The target is a bacterial glyoxalase/fosfomycin resistance/dioxygenase domain-containing protein.

Target sequence: MARLSYVIKFVADMDRAVAFYSETFGFAVKMTSPFWSEVDTGETVLALHPASAENPAGSCQLGFNLDDLRGFYEAGKVTFTAPPKEQHGTLLARMLDCEGAQVSLSG

Starting minibinder sequence: NEEGEEVNVTEEELEELFEEGNLEKLEEIVKRLLEQEEKTGDFSDAEAFKRMVQNGAFDLETAYSMALMILRKLRSQ

Predicted structure:
């Protein structure tokens, strides 16, 4: 089973973006900082992150939580750019999707 | 917890590490700056760091920007 647990949106102006999403949709702000902010959309966290050359303003990175990340990795169905590593009781990995975009995995 | 040494880094050194593409050293500097900031009772940047690492969002440009901002914050206190 997989769930869309995070969407990271890369933004040019953190304060403007936080205000826009919270005021436009009424989302509660979970945390805010110059590097990383989160708004609560209910089932998926909308994370905001400063844009960069590799992740320009307006782009997104998807994050999925998997019930069995180790099994998914061992099945060898996708290219991993970072193999599963445990951090604080959770496995974390990164893979490429069909267009070569980075996708975050947790499980 | 073992007390770390005060981070003695300049903005010019951070820029050089960024230009060299040395993410490993920039990340080490960020971790030490976070430890120093935490001694002042401010844990907010450490939480952001954790979230970025967990989501694979801690790249060279991010490491440089974060190190620079925390360094400036600490020196303005």
């Amino acid at each position: 089973m997989a769930r869309l647990s995070y969407v990271i949106k890369f933004v040019a102006d953190m304060d403007r973006a936080v205000a826009f999403y919270s005021e436009t949709f009424g989302f509660a702000v979970k945390m805010t900082s110059p590097f990383w902010s989160e708004v609560d959309t209910g089932e998926t966290v909308l994370a905001l992150h400063p844009a960069s050359a590799e992740n320009p303003a307006g782009s997104c990175q998807l994050g999925f939580n998997l019930d069995d990340l180790r099994g998914f990795y061992e099945a060898g169905k996708v290219t991993f750019t970072a193999p599963p590593k445990e951090q604080h009781g959770t496995l974390l990995a990164r893979m490429l999707d069909c267009e070569g975009a980075q996708v975050s995995l947790s499980g | 917890n073992e007390e770390g040494e005060e981070v003695n880094v300049t903005e010019e050194e951070l820029e050089e590490l960024f230009e060299e593409g040395n993410l490993e050293k920039l990340e080490e500097i960020v971790k030490r700056l976070l430890e120093q900031e935490e001694k002042t009772g401010d844990f907010s940047d450490a939480e952001a760091f954790k979230r970025m690492v967990q989501n694979g969002a801690f790249d060279l440009e991010t490491a440089y920007s974060m190190a620079l901002m925390i360094l400036r914050k600490l020196r303005s206190q």

All structures and effects on binding described here are computed rather than measured.

Step 1 makes E61Y/T62H in the binder's fourth helix. E61 rests on target S52 and hydrogen-bonds to the backbone of target A53, while T62 lies against target H49. Predicted binding is reduced relative to the start. The variant cannot be placed reliably, possibly because two rings crowd a site that suits smaller polar groups.

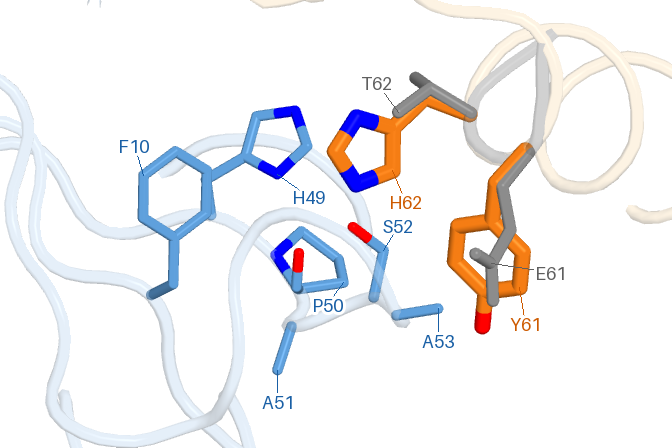
E61Y/T62H laid onto the earlier pose, with old side chains gray, new ones orange, and target residues, including H49, S52 and A53, blue. Dashes in these pictures mark polar contacts in a single prediction; some don't hold up in repeat predictions, and the text doesn't count them.

Step 2 tries D45E/A48L/N55T in the third helix. D45 has no stable partner, A48 grazes target M31, S33 and W36, and N55 contacts target I8 and W36 while its backbone hydrogen-bonds to target Q61 and S104. Predicted affinity is lower. No dependable binding mode emerges, perhaps owing to bulk at 48 or branching at 55.

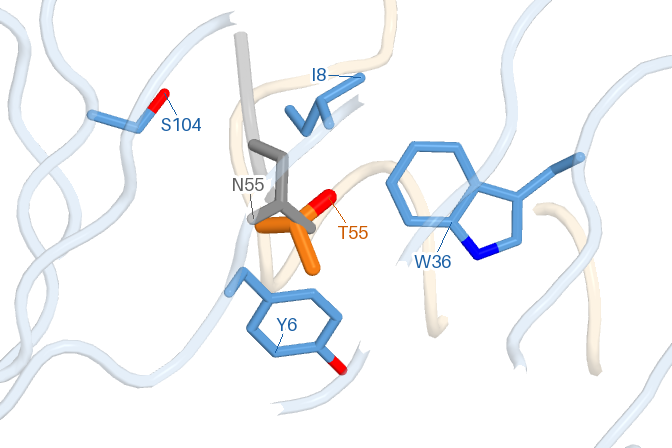
N55T beside target Y6, I8, W36 and S104.

Step 3, N55G/S65K, removes that same asparagine side chain and replaces a serine lying on target F35. Predicted binding is essentially unchanged, and the start remains the best design so far. G55 only skims target Y6, I8, W36 and S104, and K65 skims target F35 and A51. Both original side chains seem dispensable, unless the swaps offset each other.

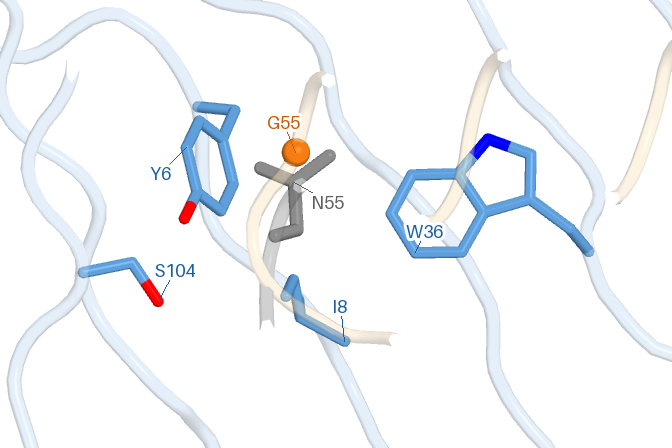
N55G with target Y6, I8, W36 and S104.

Step 4, A48V/D59R, changes the alanine near target W36 and a loop aspartate that brushes target S52 and N55. The variant is expected to be a weaker binder. Its position on the target is uncertain, but even valine may be too large at 48.

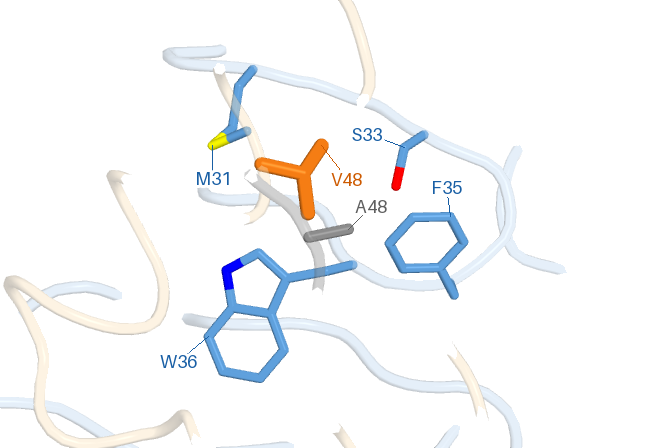
A48V among target M31, S33, F35 and W36.

Step 5 is R51M/M66L. R51 lies against target M31 and W36 and forms a salt bridge with target E38, while M66 contacts target F35. Predicted binding is reduced. The new contacts cannot be assigned with confidence, although uncharged methionine cannot keep the salt bridge, a plausible cost.

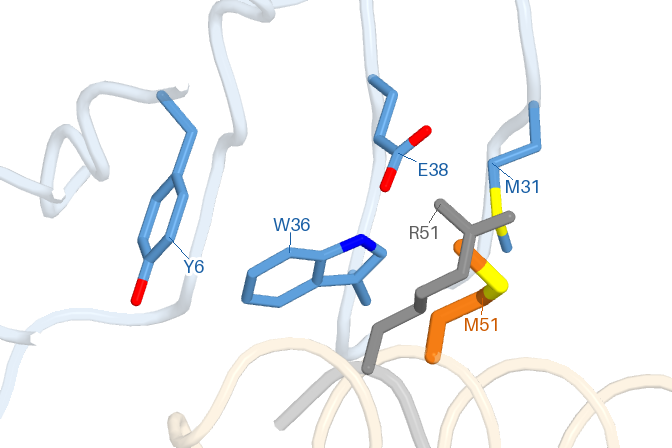
R51M near target M31, W36 and E38.

Step 6 introduces S44T/M52I in the third helix. S44 makes no lasting contact, and M52 sits against target F35, W36 and H49. Predicted binding is improved, making this the best design so far. T44 reaches target S33 and I52 keeps the same aromatic neighbours, though binder A57 loses its backbone hydrogen bond to target H49. Threonine's added methyl, the shorter residue at 52, or both may improve the fit.

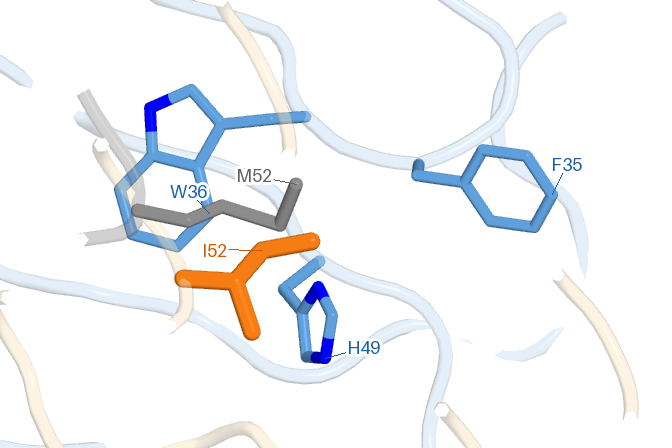
M52I against target F35, W36 and H49.

Step 7 adds A48L/M66S to this new design. A48 lightly touches target M31, S33, F35 and W36, and M66 rests on target F35. Predicted affinity is much lower. No reliable complex is found. Leucine may overfill a tight space, while serine offers the phenyl ring little nonpolar surface.

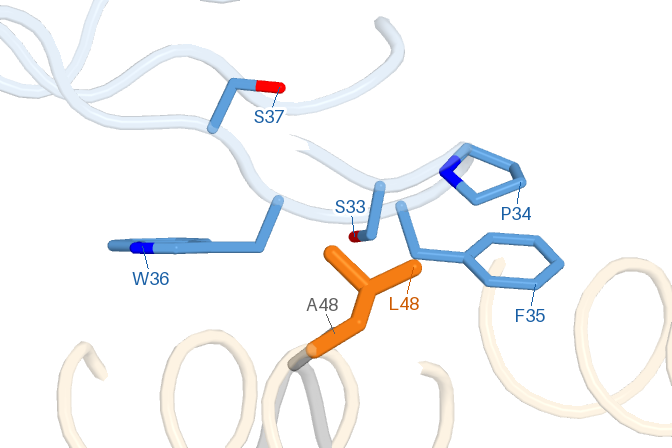
A48L laid onto the earlier pose, near target S33, F35 and W36.

Step 8, R51V/V53G, replaces the arginine paired with target E38 and a valine whose backbone hydrogen-bonds to target R94. Predicted binding is sharply reduced. The placement is again uncertain. Losing the salt bridge probably matters, and glycine may also loosen the helix.

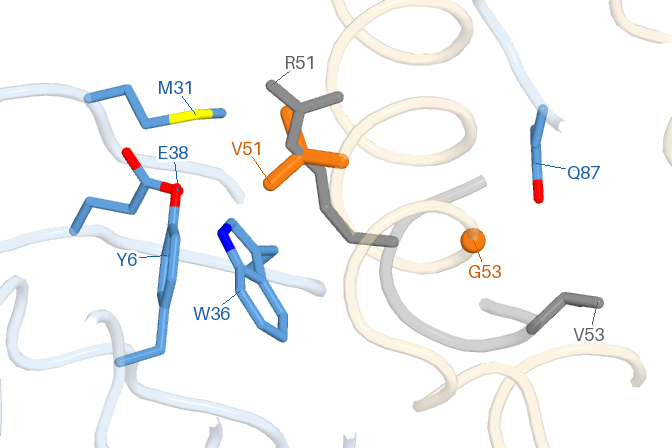
R51V/V53G with target M31, W36, E38 and Q87.

Step 9 is N1S/Q54K. N1 has no steady partner, whereas Q54 lies on target L92 and hydrogen-bonds to target Q87 and, through its backbone, target R94. A weaker binder is expected. K54 keeps the packing but neither hydrogen bond, and its charge may be unwelcome near target R94. Since S1 makes no steady contact either, lysine is the likelier cause.

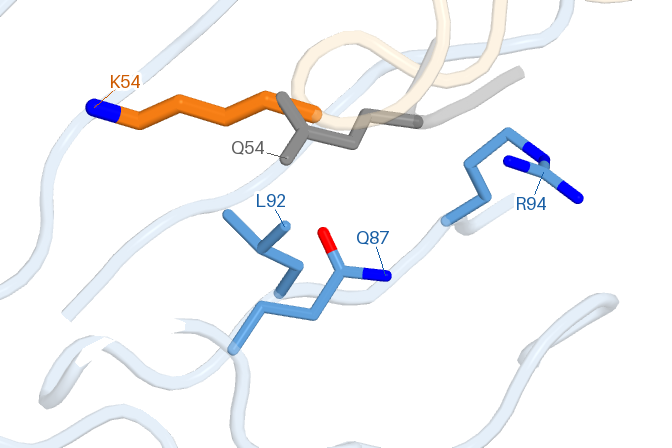
Q54K beside target Q87, L92 and R94.

Step 10 combines A48S/D59G/M66W. A48 and M66 adjoin target F35, and D59 hydrogen-bonds to target S52 near the like charge of target E54. Predicted affinity is far lower. The binder shifts: S48 hydrogen-bonds to target E38, W66 meets target M31, G59 disengages, and I52 leaves target F35 and H49. The bulky tryptophan or the lost loop bond may disfavor the earlier arrangement.

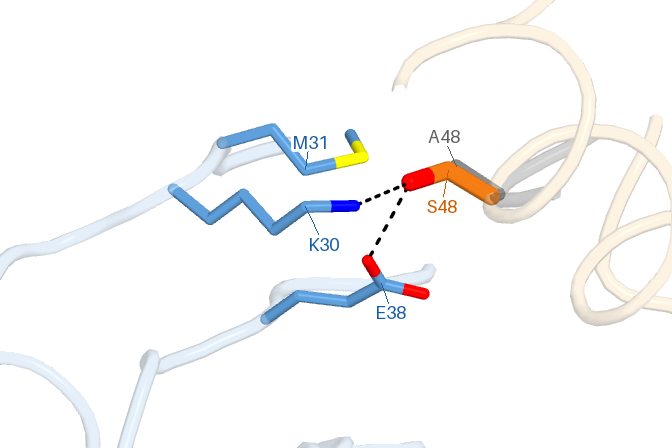
A48S with target K30, M31 and E38, the old binder laid onto the new pose.

Step 11 makes D45N/I52S/N55A. D45 grazes target P34 and F35, and I52 contacts target F35, W36 and H49. Binder N55 lies on target I8 and W36, with hydrogen bonds to target Q61, Q102 and S104. Predicted affinity is higher, and all three swaps are carried forward. N45 remains peripheral, binder S52 hydrogen-bonds to target H49 as T62 stops doing so, and A55 keeps the backbone bond to target Q61. A57 settles onto target F10 and H49, and S65 onto target F35, although R51 leaves target M31. Smaller side chains may let the binder seat more closely, but no single swap can be credited.

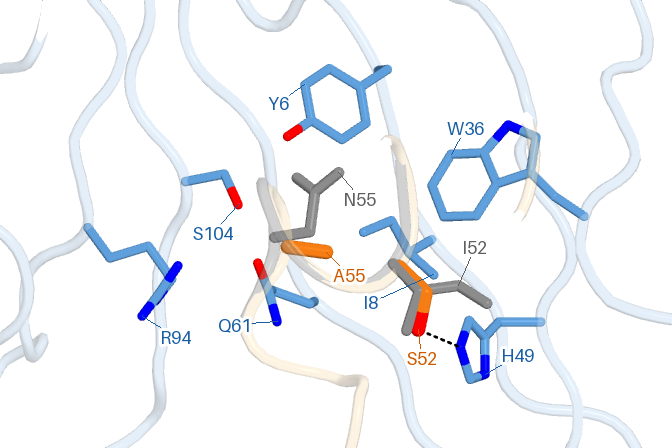
I52S/N55A among target I8, W36, H49, Q61 and S104.

Step 12 tries V53I/Q54E. Both old residues hydrogen-bond through their backbones to target R94, and Q54 also touches target L92. Predicted binding is improved, and this becomes the best design so far. Binder E54 retains the glutamine's contacts, while I53 only brushes target R94. The contacts do not explain the gain, though a negative charge near that arginine may help.

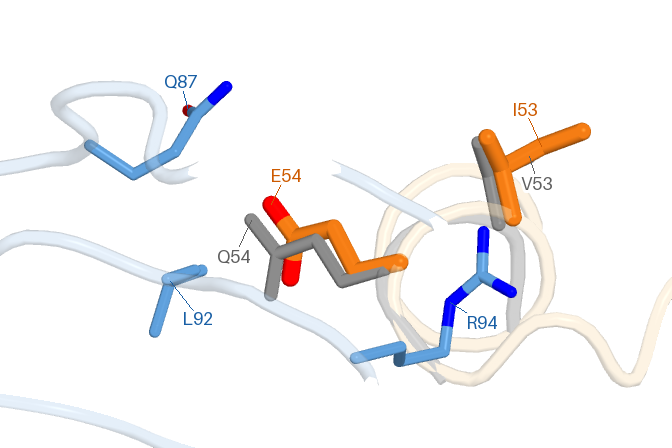
V53I/Q54E near target Q87, L92 and R94.

Step 13, T44H/S52Y, changes the threonine on target S33 and the serine bonded to target H49. The result is expected to be a much weaker binder. In an altered pose, H44 hydrogen-bonds to the backbone of target T32, and Y52 lies on target W36, which binder A48 and R51 no longer reach. Tyrosine probably needs more room than this site offers.

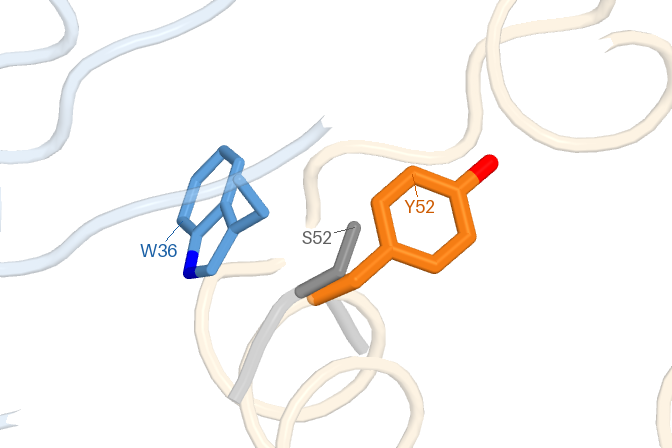
S52Y and target W36, the old binder laid onto the new pose.

Step 14 is A57M/M66F. The loop alanine sits against target F10 and H49, and the methionine against target F35. Predicted binding is greatly reduced. No trustworthy arrangement results. A long side chain at 57 may push the loop away, and a rigid ring at 66 may adapt less well than methionine.

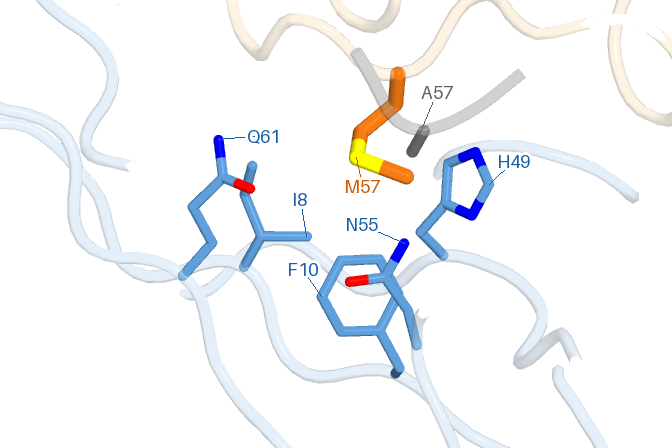
A57M beside target I8, F10, H49 and Q61.

Step 15 makes A48I/M69E. A48 now nestles against target F35 and W36, and M69 covers target P34 and F35. Predicted affinity is much lower. Both new residues keep those neighbours, but the binder moves, separating R51 from target W36 and binder S52 from target H49. Isoleucine may act as a wedge, and glutamate is probably ill suited to a nonpolar patch.

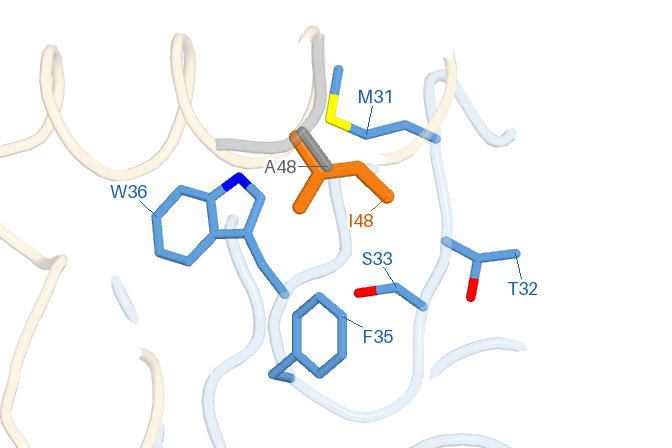
A48I with target S33, F35 and W36, the old binder laid onto the new pose.

Step 16, K25E/L34A/E54R, alters two second-helix residues without stable target contacts and the glutamate beside target L92 and R94. Predicted binding is strongly reduced. R54 merely grazes target Y6, T90 and L92, and the displaced binder loses the packing of A48 and the bond to target H49. Repulsion from target R94 would fit the lysine result in step 9, though L34A could also weaken the binder's fold.

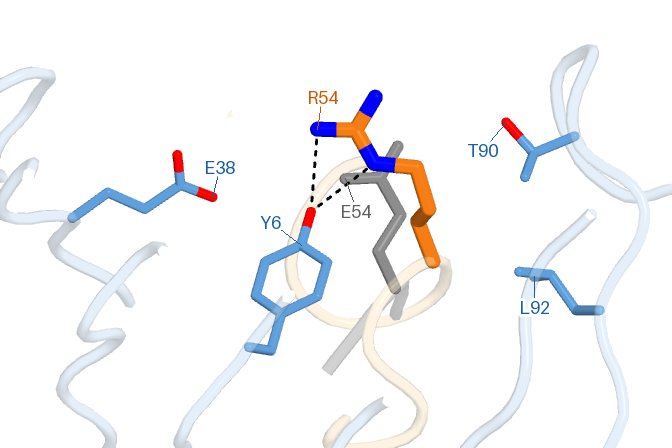
E54R with target Y6, T90 and L92, the old binder laid onto the new pose.

Step 17 combines E47Y/G56D/A57T. E47 rests on target M31, G56 skims target R94, and A57 contacts target F10 and H49. A far weaker binder is expected. Y47 stays on target M31, D56 forms a salt bridge with target R94, and T57 hydrogen-bonds to target H49. However, the pose changes, taking A48 off target W36 and breaking binder E54's backbone bond to target R94. The new polar contacts apparently do not repay the disturbed fit.

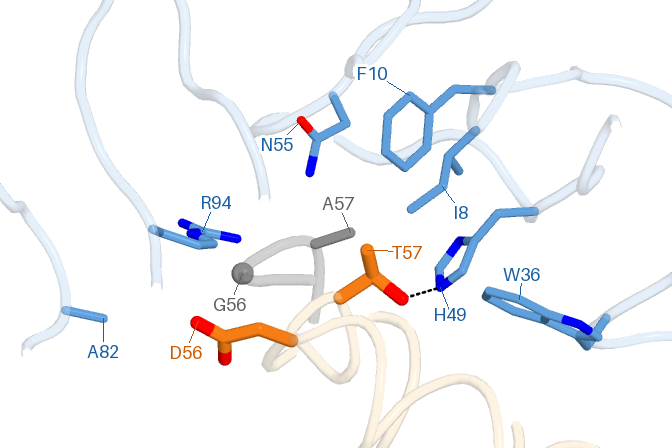
G56D/A57T among target F10, W36, H49 and R94.

Step 18, A57H/D59Y, replaces the same loop alanine and the aspartate bonded to target S52. Predicted affinity is far lower. The binder finds no well-defined position, which suggests that this loop has little room for rings.

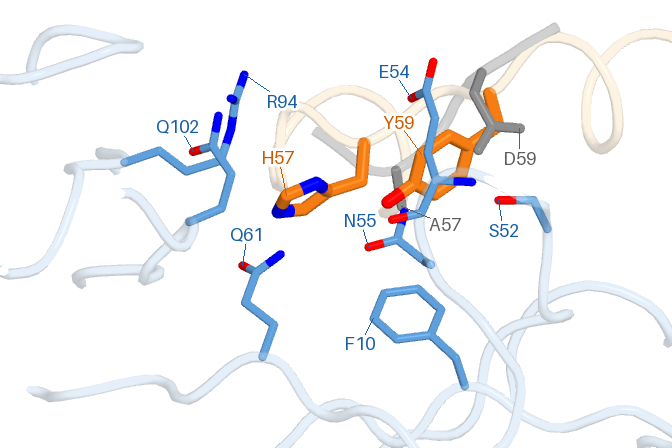
A57H/D59Y laid onto the earlier pose, near target F10, S52, E54 and N55.

The best design overall comes from step 12. It carries S44T/D45N/M52S/V53I/Q54E/N55A, and its predicted binding is greatly improved over the start.

Final sequence: NEEGEEVNVTEEELEELFEEGNLEKLEEIVKRLLEQEEKTGDFTNAEAFKRSIEAGAFDLETAYSMALMILRKLRSQ

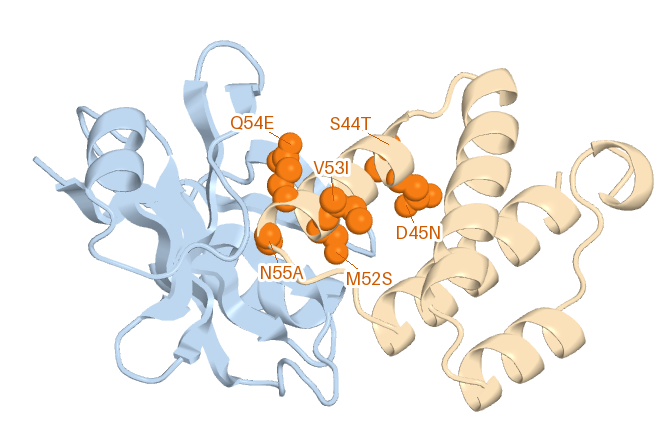
The final complex, with the target pale blue, the binder pale orange, and side chains that differ from the start as orange spheres.

The predictions favor a binder whose third helix and following loop sit close against target F10, F35, W36 and H49. That means small residues: alanine at binder positions 48, 55 and 57, and serine at 52 to hydrogen-bond to target H49. Around them, the favored design has threonine at 44 on target S33, arginine at 51 paired with target E38, glutamate at 54 near target L92 and R94, and aspartate at 59 bonded to target S52. On the fourth helix, E61 and T62 meet target S52 and H49, while flexible, nonpolar methionines at 66 and 69 cover target F35.

The predictions disfavor enlarging binder positions 48 or 57, placing a ring at 52 or a positive charge at 54, and replacing R51 or M66. Because every step changes several residues, these preferences are inferred from recurring patterns. Overall, they favor preserving the close fit over adding contacts that displace it.